# Designing a minibinder for a bacterial N,N-dimethylformamidase beta subunit-like domain

An exposed β-strand edge poses a particular chemical problem. Its backbone offers hydrogen bonds, but water can make those too, so a binder must also suit the charged, polar and hydrophobic side chains nearby. Here the edge belongs to a bacterial N,N-dimethylformamidase beta subunit-like C-terminal domain-containing protein, possibly represented by just one domain, and the binder has 77 residues. All structures and changes in binding described here are computed, and none has been checked by measurement.

Target sequence: MKPETIDERTGLTRGGQRVSTVPDPAGRPHRIFHRVGRFGGLSEAERARPNYAAPFDLELPNEGTLMGARNPFPPNGSADWIVSKADHWIFEGTGMRNGDRIPGLVGWEHHGEPADIPGLEVVAEGTTINSGDLESPYAATVYPGPRGNWVFNAATIFWSMGLSAPPGLVPPYSHYGRPHGPDKRVQRITANFLTACKATPDR

Starting binder: GMTNFEIEEEVAKAVLKRVAEEPPEDGDVFTLHLKIDGNDVVADVQAEQISEDLLVADVLITNETTGYINEIIIELN

Here is the predicted structure of the unmutated complex.
């Protein structure tokens, strides 16, 4: 669920959703979040455009312009995390090759519509499938920031489950899979990223 | 006639009626075939447990009469 804060100037949530309330059969109110931007009010041709701006681009960045990719539709599903650019520095020391998989690491909300950011590279990508057999893209991205920093979007809310877990924790199911648990490759990718951020060139 | 927003609210009411009859669990899916304001509307629904206390329905709405497609999210509890 997206945050419930409504921007007073627009009447929309931060993710560009219009909110309404409808009653259930017992008369109890339920909030309805209507997607307006990328899917709402757009033609099929407009939806096919990469990196389109939501109709309510109100000088606030959407998550894609900050993270590297936005939440697509359908907004959740499951998949393996699949390497697509194994020669990227983020994979140094992992031994991974293109097509290698981290089982079940993509689940629930994911990000898959890369933004048009100078220097952005997709490092892992594929397709989620939800319980209704609807497909959605995911894409993990890396891009350089203006001060020699880096931004890494892992495309999945489950990334931390590949880093560590308390003894006995079983990762939750998402649709058709679940993370298999802490993974040395996830740990190394994360360490490579953090090292690159600390090593800001010539400063 | 009804706006797309008003049709979406009618879809949400229909989903809430179905949920009251058959409460879903995380990951459950179902499809509703509705007639709203003379439109043939299909709602593909997926229930999602966002947190311990929050269950939602992700709904893909297809108006087969007009070609309009959109997604809504309904808080179920």
């Amino acid at each position: 669920m997206k945050p419930e804060t409504i921007d007073e100037r627009t009447g929309l949530t931060r993710g560009g959703q219009r909110v309404s309330t409808v009653p259930d059969p017992a008369g109890r109110p339920h909030r309805i979040f209507h997607r307006v931007g990328r899917f709402g009010g757009l033609s099929e041709a407009e939806r096919a455009r990469p990196n389109y701006a939501a109709p309510f681009d109100l000088e606030l960045p959407n998550e894609g312009t900050l993270m590297g990719a936005r939440n697509p539709f359908p907004p959740n599903g499951s998949a393996d995390w699949i390497v697509s650019k194994a020669d990227h520095w983020i994979f140094e020391g992992t031994g991974m090759r293109n097509g290698d998989r981290i089982p079940g690491l993509v689940g629930w909300e994911h990000h898959g519509e890369p933004a048009d950011i100078p220097g952005l590279e997709v490092v892992a990508e594929g397709t989620t499938i939800n319980s209704g057999d609807l497909e959605s893209p995911y894409a993990a991205t890396v891009y350089p920031g203006p001060r020699g920093n880096w931004v890494f979007n892992a495309a999945t809310i489950f990334w931390s489950m590949g880093l560590s877990a308390p003894p006995g924790l079983v990762p939750p199911y998402s649709h058709y899979g679940r993370p298999h648990g802490p993974d040395k490759r996830v740990q190394r990718i994360t360490a490579n990223f953090l090292t690159a951020c600390k090593a800001t060139p010539d400063r | 006639g009804m706006t797309n927003f008003e049709i979406e609210e009618e879809v949400a009411k229909a989903v809430l009626k179905r949920v009251a009859e058959e409460p879903p669990e995380d990951g459950d899916v179902f499809t509703l075939h509705l007639k709203i304001d003379g439109n043939d509307v299909v709602a593909d629904v997926q229930a999602e447990q966002i947190s311990e206390d929050l269950l939602v329905a992700d709904v893909l709405i297809t108006n087969e009469t007009t070609g309009y497609i959109n997604e809504i999210i309904i808080e179920l509890n």

At the start, the binder's fourth strand pairs with the target backbone at Arg31, Phe33 and Arg35, while binder Glu71 and Glu75 form salt bridges with those arginines. The binder's helix lies alongside, over the target's Arg18 to Pro25 stretch and its Ile32 and His34. Each variant is made from the best design so far and compared with it.

## I7A, Q49Y and I72V

Binder Ile7, in the helix, and Gln49, in the second strand, have no steady target contacts, while Ile72, in the pairing strand, rests on target Ile32 and His34. Predicted binding is weaker, and the variant cannot be placed reliably on the target. Valine's missing carbon may loosen the packing, although the other mutations could be responsible.

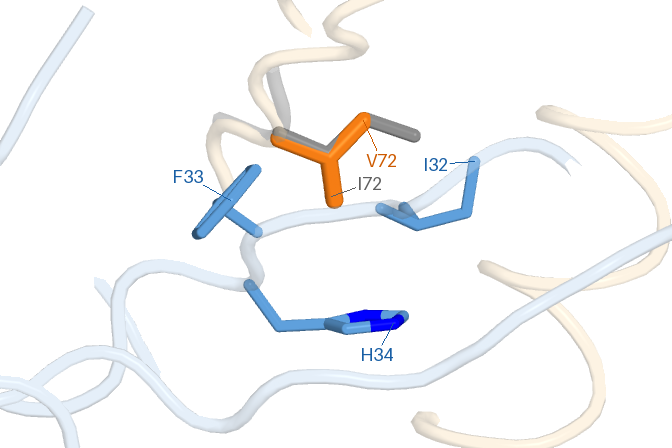
I72V near target Ile32, Phe33 and His34, overlaid on the earlier pose, with the old side chain gray, the new one orange and target residues blue. Only one of the repeated predictions is pictured each time, with dashes for its possible hydrogen bonds; the text goes by what most predictions agree on, which may be fewer bonds.

## E48G

Glu48, in the binder's second strand, makes no lasting contact with the target. Removing its side chain leaves predicted binding about the same. The pose shifts, but glycine makes no contact either, and the mutation is not kept.

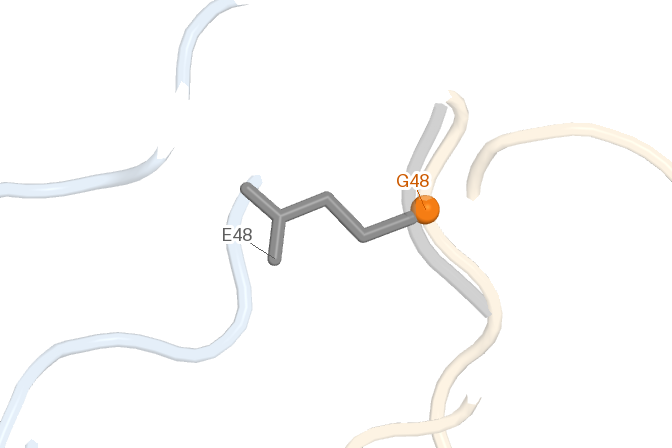
E48G, with the old binder overlaid on the new pose and no target residue close enough to draw.

## F5E and E9T

In the binder's helix, Phe5 lies against target Arg18, Ser20 and His34, and Glu9 hydrogen-bonds to Ser20 and touches Val22. Predicted binding hardly changes, so neither mutation is carried forward. Glu5 forms a salt bridge with Arg18 and still meets His34, whereas Thr9 only grazes the target. The new charge pair may offset the lost packing and hydrogen bond.

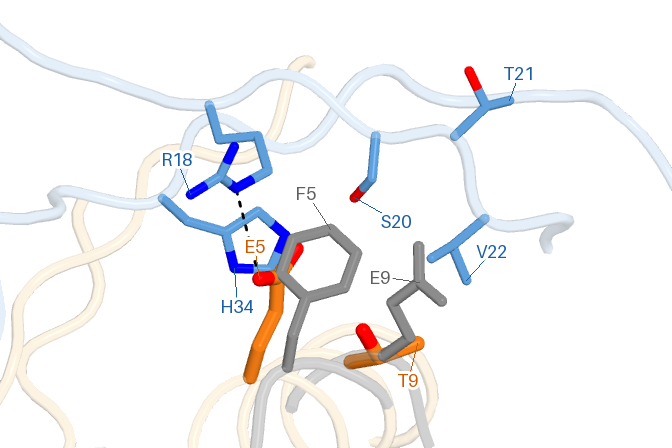
F5E and E9T with target Arg18, Ser20, Val22 and His34.

## K13L, I72V and N77V

The binder's helical Lys13 contacts target Val22, Ile72 covers Ile32 and His34, and terminal Asn77 brushes His30. The variant has weaker predicted binding and no dependable pose. I72V now appears in two weaker variants, which casts suspicion on shortening this side chain without isolating its effect.

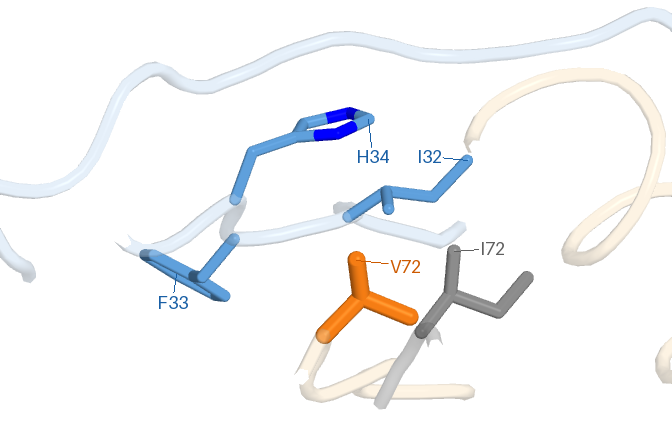
I72V beside target Ile32, Phe33 and His34.

## F5Y, Y68W and L76Y

Binder Phe5 sits on target Arg18, Ser20 and His34, Tyr68 in the fourth strand meets Gly41, and Leu76 near the chain's end skims His30. Binding is predicted to be weaker, with the binder's placement uncertain. Each mutation adds bulk, so crowding is plausible, but no contacts are available to locate it.

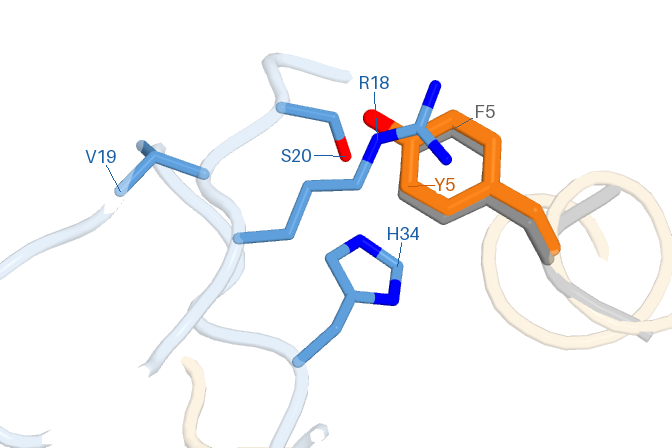
F5Y overlaid on the earlier pose, near target Arg18, Ser20 and His34.

## L60M, N70G and E75R

Leu60, in the binder's third strand, is free of steady contacts. In the pairing strand, Asn70 hydrogen-bonds to the target's Arg35 backbone, and Glu75 forms a salt bridge with Arg31. Predicted binding comes out weaker, and no convincing pose emerges. Arg75 would probably repel Arg31, and glycine may destabilize the strand, but these effects cannot be separated.

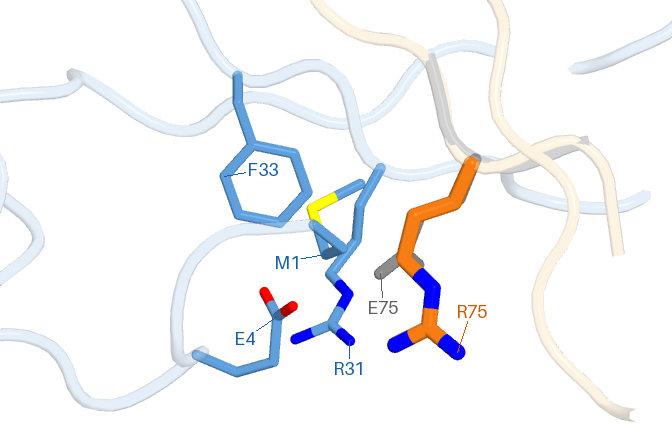
E75R overlaid on the earlier pose, near target Arg31 and Phe33.

## D58L and L60R

Neither Asp58 nor Leu60, neighbors on the binder's third strand, steadily touches the target. The variant is predicted to bind about as well and is set aside. In a shifted pose, both new side chains reach target Phe73, and Arg60 pairs with Glu113. These added contacts bring no clear net gain.

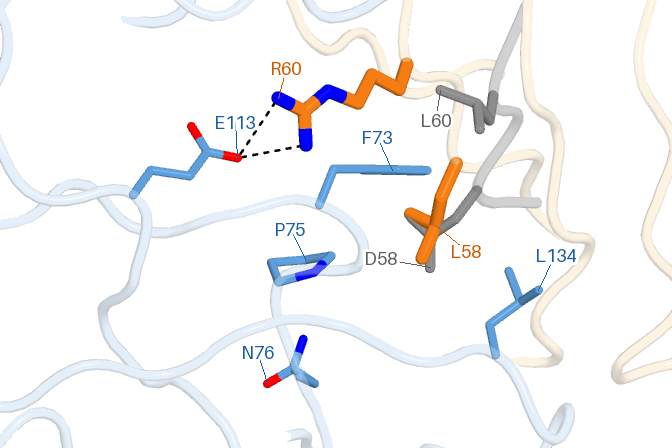
D58L and L60R with target Phe73, Pro75, Asn76, Glu113 and Leu134.

## E8H, D26N and V56L

The binder's helical Glu8 hydrogen-bonds to target His34, while Asp26 in a loop and Val56 in the third strand have no regular partners. Predicted binding is essentially unchanged, and the starting design stays. His8 keeps a hydrogen bond to His34 and also packs against it, suggesting that a negative charge is unnecessary here. Asn26 and Leu56 remain out of contact.

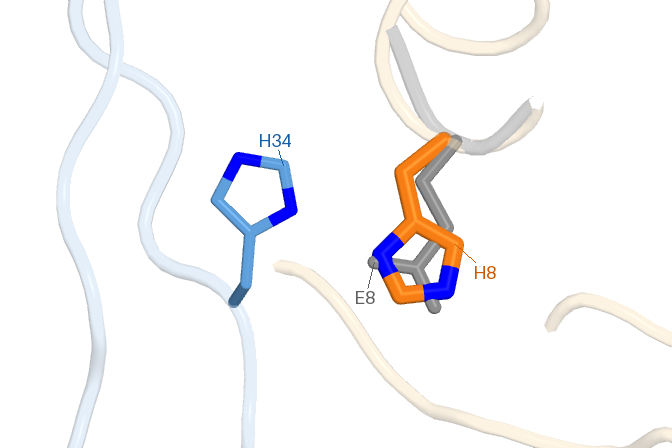
E8H beside target His34, with the old binder overlaid on the new pose.

## V29H

Val29, in the binder's first strand, has no consistent target contact. Histidine makes little difference to predicted binding and is not retained. It finds no steady partner either, though binder Tyr68 picks up a contact with target Leu42.

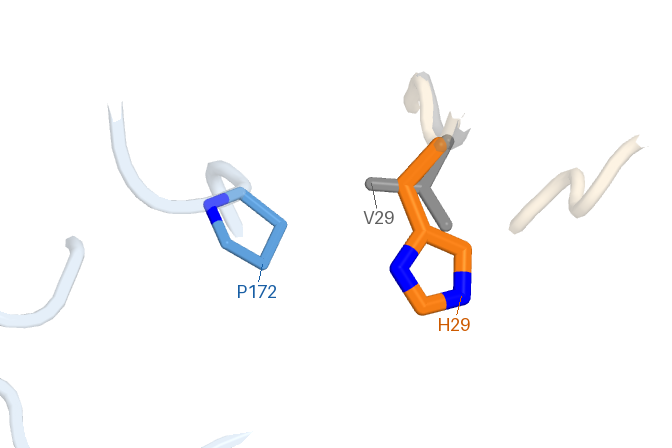
V29H near target Pro172, with the old binder overlaid on the new pose.

## V29I, E64K and I69F

Binder Val29 and the loop residue Glu64 lack steady contacts, and Ile69 in the fourth strand only grazes target Phe39. Predicted binding is stronger, making this the best design so far.

Ile29 now meets target Trp108 and Pro172, Lys64 touches Gly132 and forms a salt bridge with Asp133, and Phe69 lies against Phe73, Pro74, Pro75 and Asn76. Binder Val42 also reaches Ser131, while Asp44 and Gln46 reach Trp108. The face of the binder's sheet thus engages a second patch of the target. Phenylalanine suits an aromatic, proline-rich surface and lysine complements aspartate, so the gain may be shared.

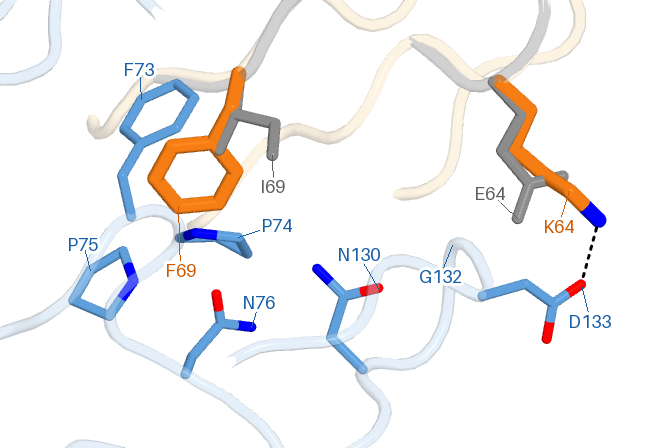
I69F and E64K with target Phe73, Pro74, Pro75, Asn76, Gly132 and Asp133, the old binder overlaid on the new pose.

## A12F, G67Y and F69S

The binder's helical Ala12 sits against target Ile32, the Gly67 backbone in the fourth strand hydrogen-bonds to Arg47, and Phe69 covers Phe73 through Asn76. Predicted binding is far weaker, and the binder has no well-defined position. Serine gives up the aromatic packing, while rings replacing alanine and glycine may not fit. Any of these could contribute.

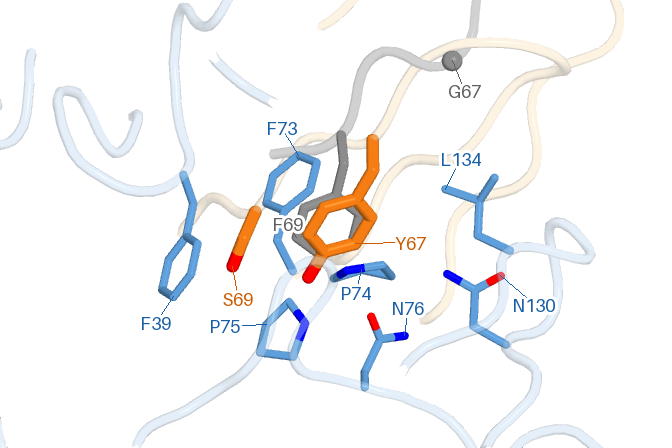
G67Y and F69S overlaid on the earlier pose, near target Phe39, Phe73, Pro74, Pro75 and Asn76.

## E8D, A20K and K64M

In the binder's helix, Glu8 hydrogen-bonds to target His34 and Ala20 touches Pro25, while Lys64 in the loop pairs with Asp133. Together the mutations give weaker predicted binding. The shorter Asp8 scarcely reaches His34, and Lys20 still meets Pro25. Met64 lies on Gly132 and Leu134 but cannot form the salt bridge. The lost polar interactions probably outweigh the new packing.

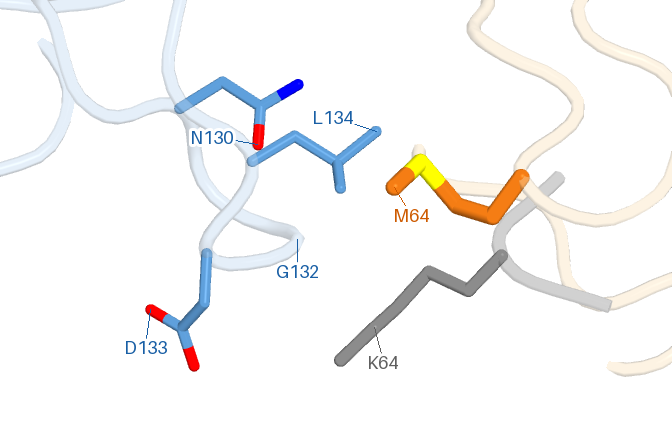
K64M with target Asn130, Gly132, Asp133 and Leu134.

## L60Y

In the best design so far, binder Leu60 in the third strand rests on target Asn76 and Trp108. Tyrosine makes predicted binding stronger and is carried forward. It keeps those contacts, extends to Pro75 and Glu109, and hydrogen-bonds to Glu109. Binder Asp44 also gains a hydrogen bond to the Ser131 backbone, although Ile29 loses touch with Trp108.

With only one mutation, the credit is clear. The likely reason is that tyrosine offers both a broad ring for proline and tryptophan and a hydroxyl for the neighboring carboxylate.

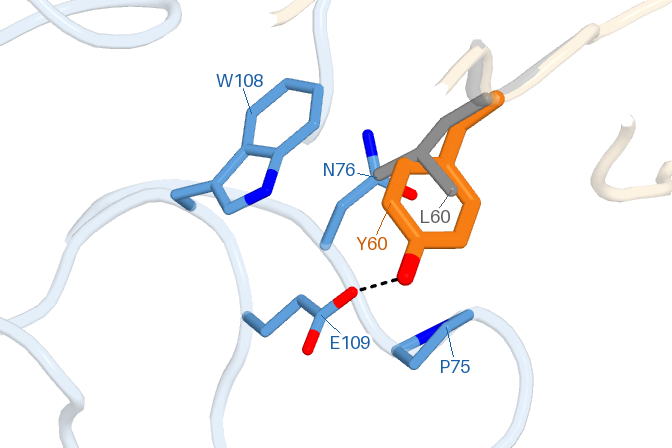
L60Y with target Pro75, Asn76, Trp108 and Glu109.

## V42I and K64L

Val42, in the binder's second strand, contacts target Ser131 and Gly132, and Lys64 touches Gly132 and pairs with Asp133. Predicted binding becomes much weaker. Ile42 retains only Ser131, Leu64 only Gly132, and binder Asp44 loses its bond to the Ser131 backbone. As with methionine, removing the charge at position 64 may be costly, and the larger Ile42 may also disturb the fit against this target loop.

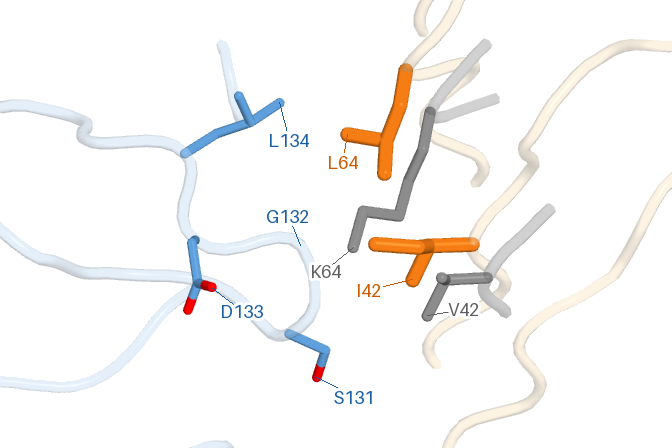
V42I and K64L with target Ser131, Gly132, Asp133 and Leu134.

## K17M, N70H and E75D

The binder's helical Lys17 touches target Pro25. In the pairing strand, Asn70 hydrogen-bonds to the Arg35 and Gly40 backbones, and Glu75 pairs with Arg31 and leans on Phe33. Predicted binding stays about level, and the variant is not adopted. Met17 still meets Pro25, and Asp75 preserves the salt bridge and backbone pairing, though not the Phe33 contact. His70 has no steady partner, which suggests that the asparagine's bonds are dispensable here.

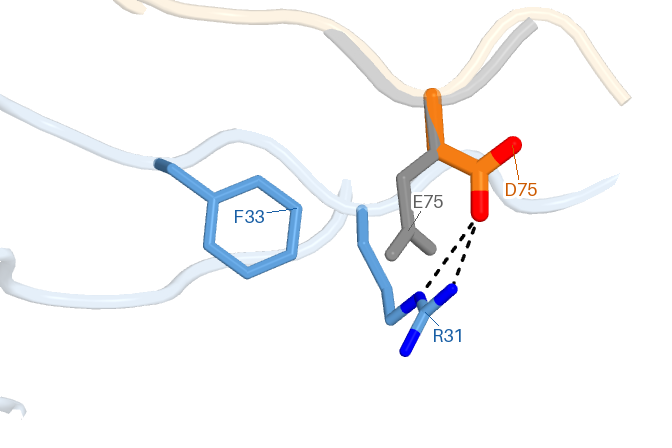
E75D beside target Arg31 and Phe33.

## A20E and Q46M

Ala20 in the binder's helix touches target Pro25, and Gln46 in the second strand both packs against and hydrogen-bonds to Trp108. The pair yields stronger predicted binding, and both mutations are kept. Met46 stays on Trp108 without the hydrogen bond, and binder Ile29 regains contact with that ring. Glu20 still touches Pro25 but brings a like charge near Asp24. Better hydrophobic packing around Trp108 is a plausible explanation, though neither mutation is tested alone.

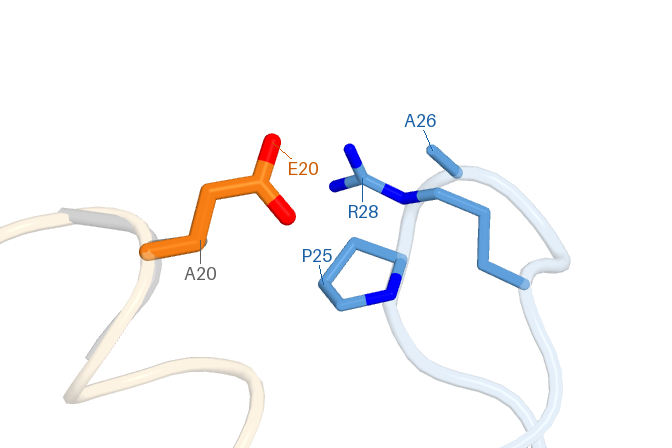
A20E near target Pro25, Ala26 and Arg28.

## D44Q and M46F

On the binder's second strand, Asp44 hydrogen-bonds to target Asn76, Ser131 and His175, and both it and Met46 lie against Trp108. The variant's predicted binding is far weaker. Gln44 keeps only a bond to Ser131. Phe46 still touches Trp108, but binder Ile29 and Asp58 no longer do. The longer, neutral glutamine probably fits the polar network poorly, and the rigid phenyl ring may displace its neighbors.

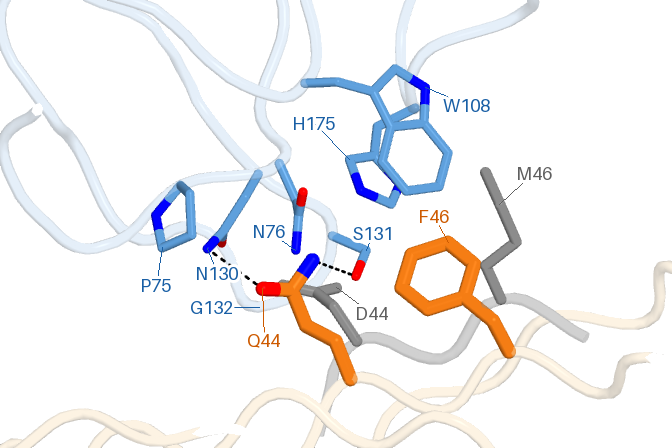
D44Q and M46F with target Asn76, Trp108, Ser131 and His175.

## F5N and Y60Q

Binder Phe5 lies on target Arg18, Ser20 and His34, while Tyr60 spans Pro75, Asn76, Trp108 and Glu109. Replacing both rings with amides results in weaker predicted binding. Asn5 contacts only Arg18, now with a hydrogen bond. Gln60 bonds to Asn76 and touches Trp108 but loses Pro75 and Glu109, and binder Asp44 loses its bonds to Asn76 and the Ser131 backbone. Given tyrosine's earlier benefit, its removal probably contributes.

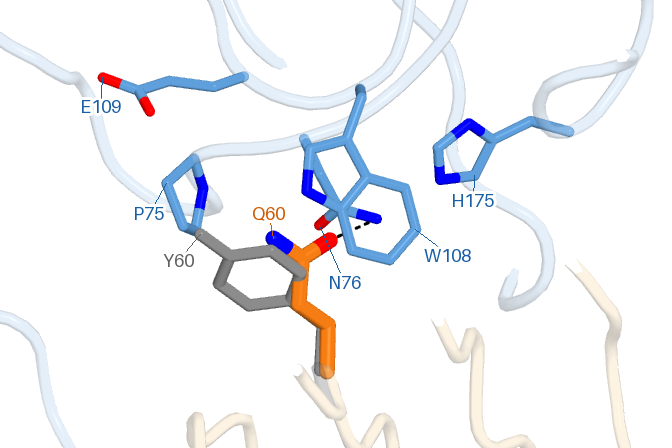
Y60Q with target Pro75, Asn76, Trp108, Glu109 and His175.

## The best design and what the target wants

The best design overall carries A20E, V29I, Q46M, L60Y, E64K and I69F. Its interface is modelled with confidence, and its predicted binding is far stronger than the starting binder's.

Final binder: GMTNFEIEEEVAKAVLKRVEEEPPEDGDIFTLHLKIDGNDVVADVMAEQISEDLLVADVYITNKTTGYFNEIIIELN

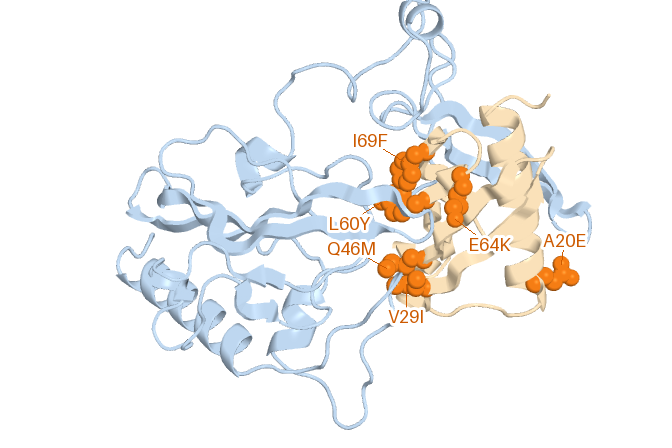
The final complex, with the target pale blue, the binder pale orange and side chains that differ from the start as orange spheres.

The predictions favor a binder that keeps the strand pairing and also covers the patch around target Trp108. Along the pairing strand, they favor acids at binder positions 71 and 75, opposite target Arg35 and Arg31, and isoleucine at 72. The helix supplies packing from Phe5 and Ala12, and a hydrogen bond from position 8 to target His34.

On the sheet face, the best-supported choice is Tyr60, with its ring against target Pro75 and Trp108 and its hydrogen bond to Glu109. The predictions also favor Phe69 on the target's Phe73 to Pro75 loop, aliphatic Ile29 and Met46 against Trp108, and compact Val42 beside Ser131. Asp44 links target Asn76, Ser131 and His175, and Lys64 supplies a positive charge for Asp133.

The changes to avoid, each seen only alongside other mutations, are shortening Ile72, reversing the charge at 75, making position 64 hydrophobic, lengthening and neutralizing Asp44, replacing the rings at 60 or 69 with smaller polar groups, and putting bulky rings at 12, 46 or 67.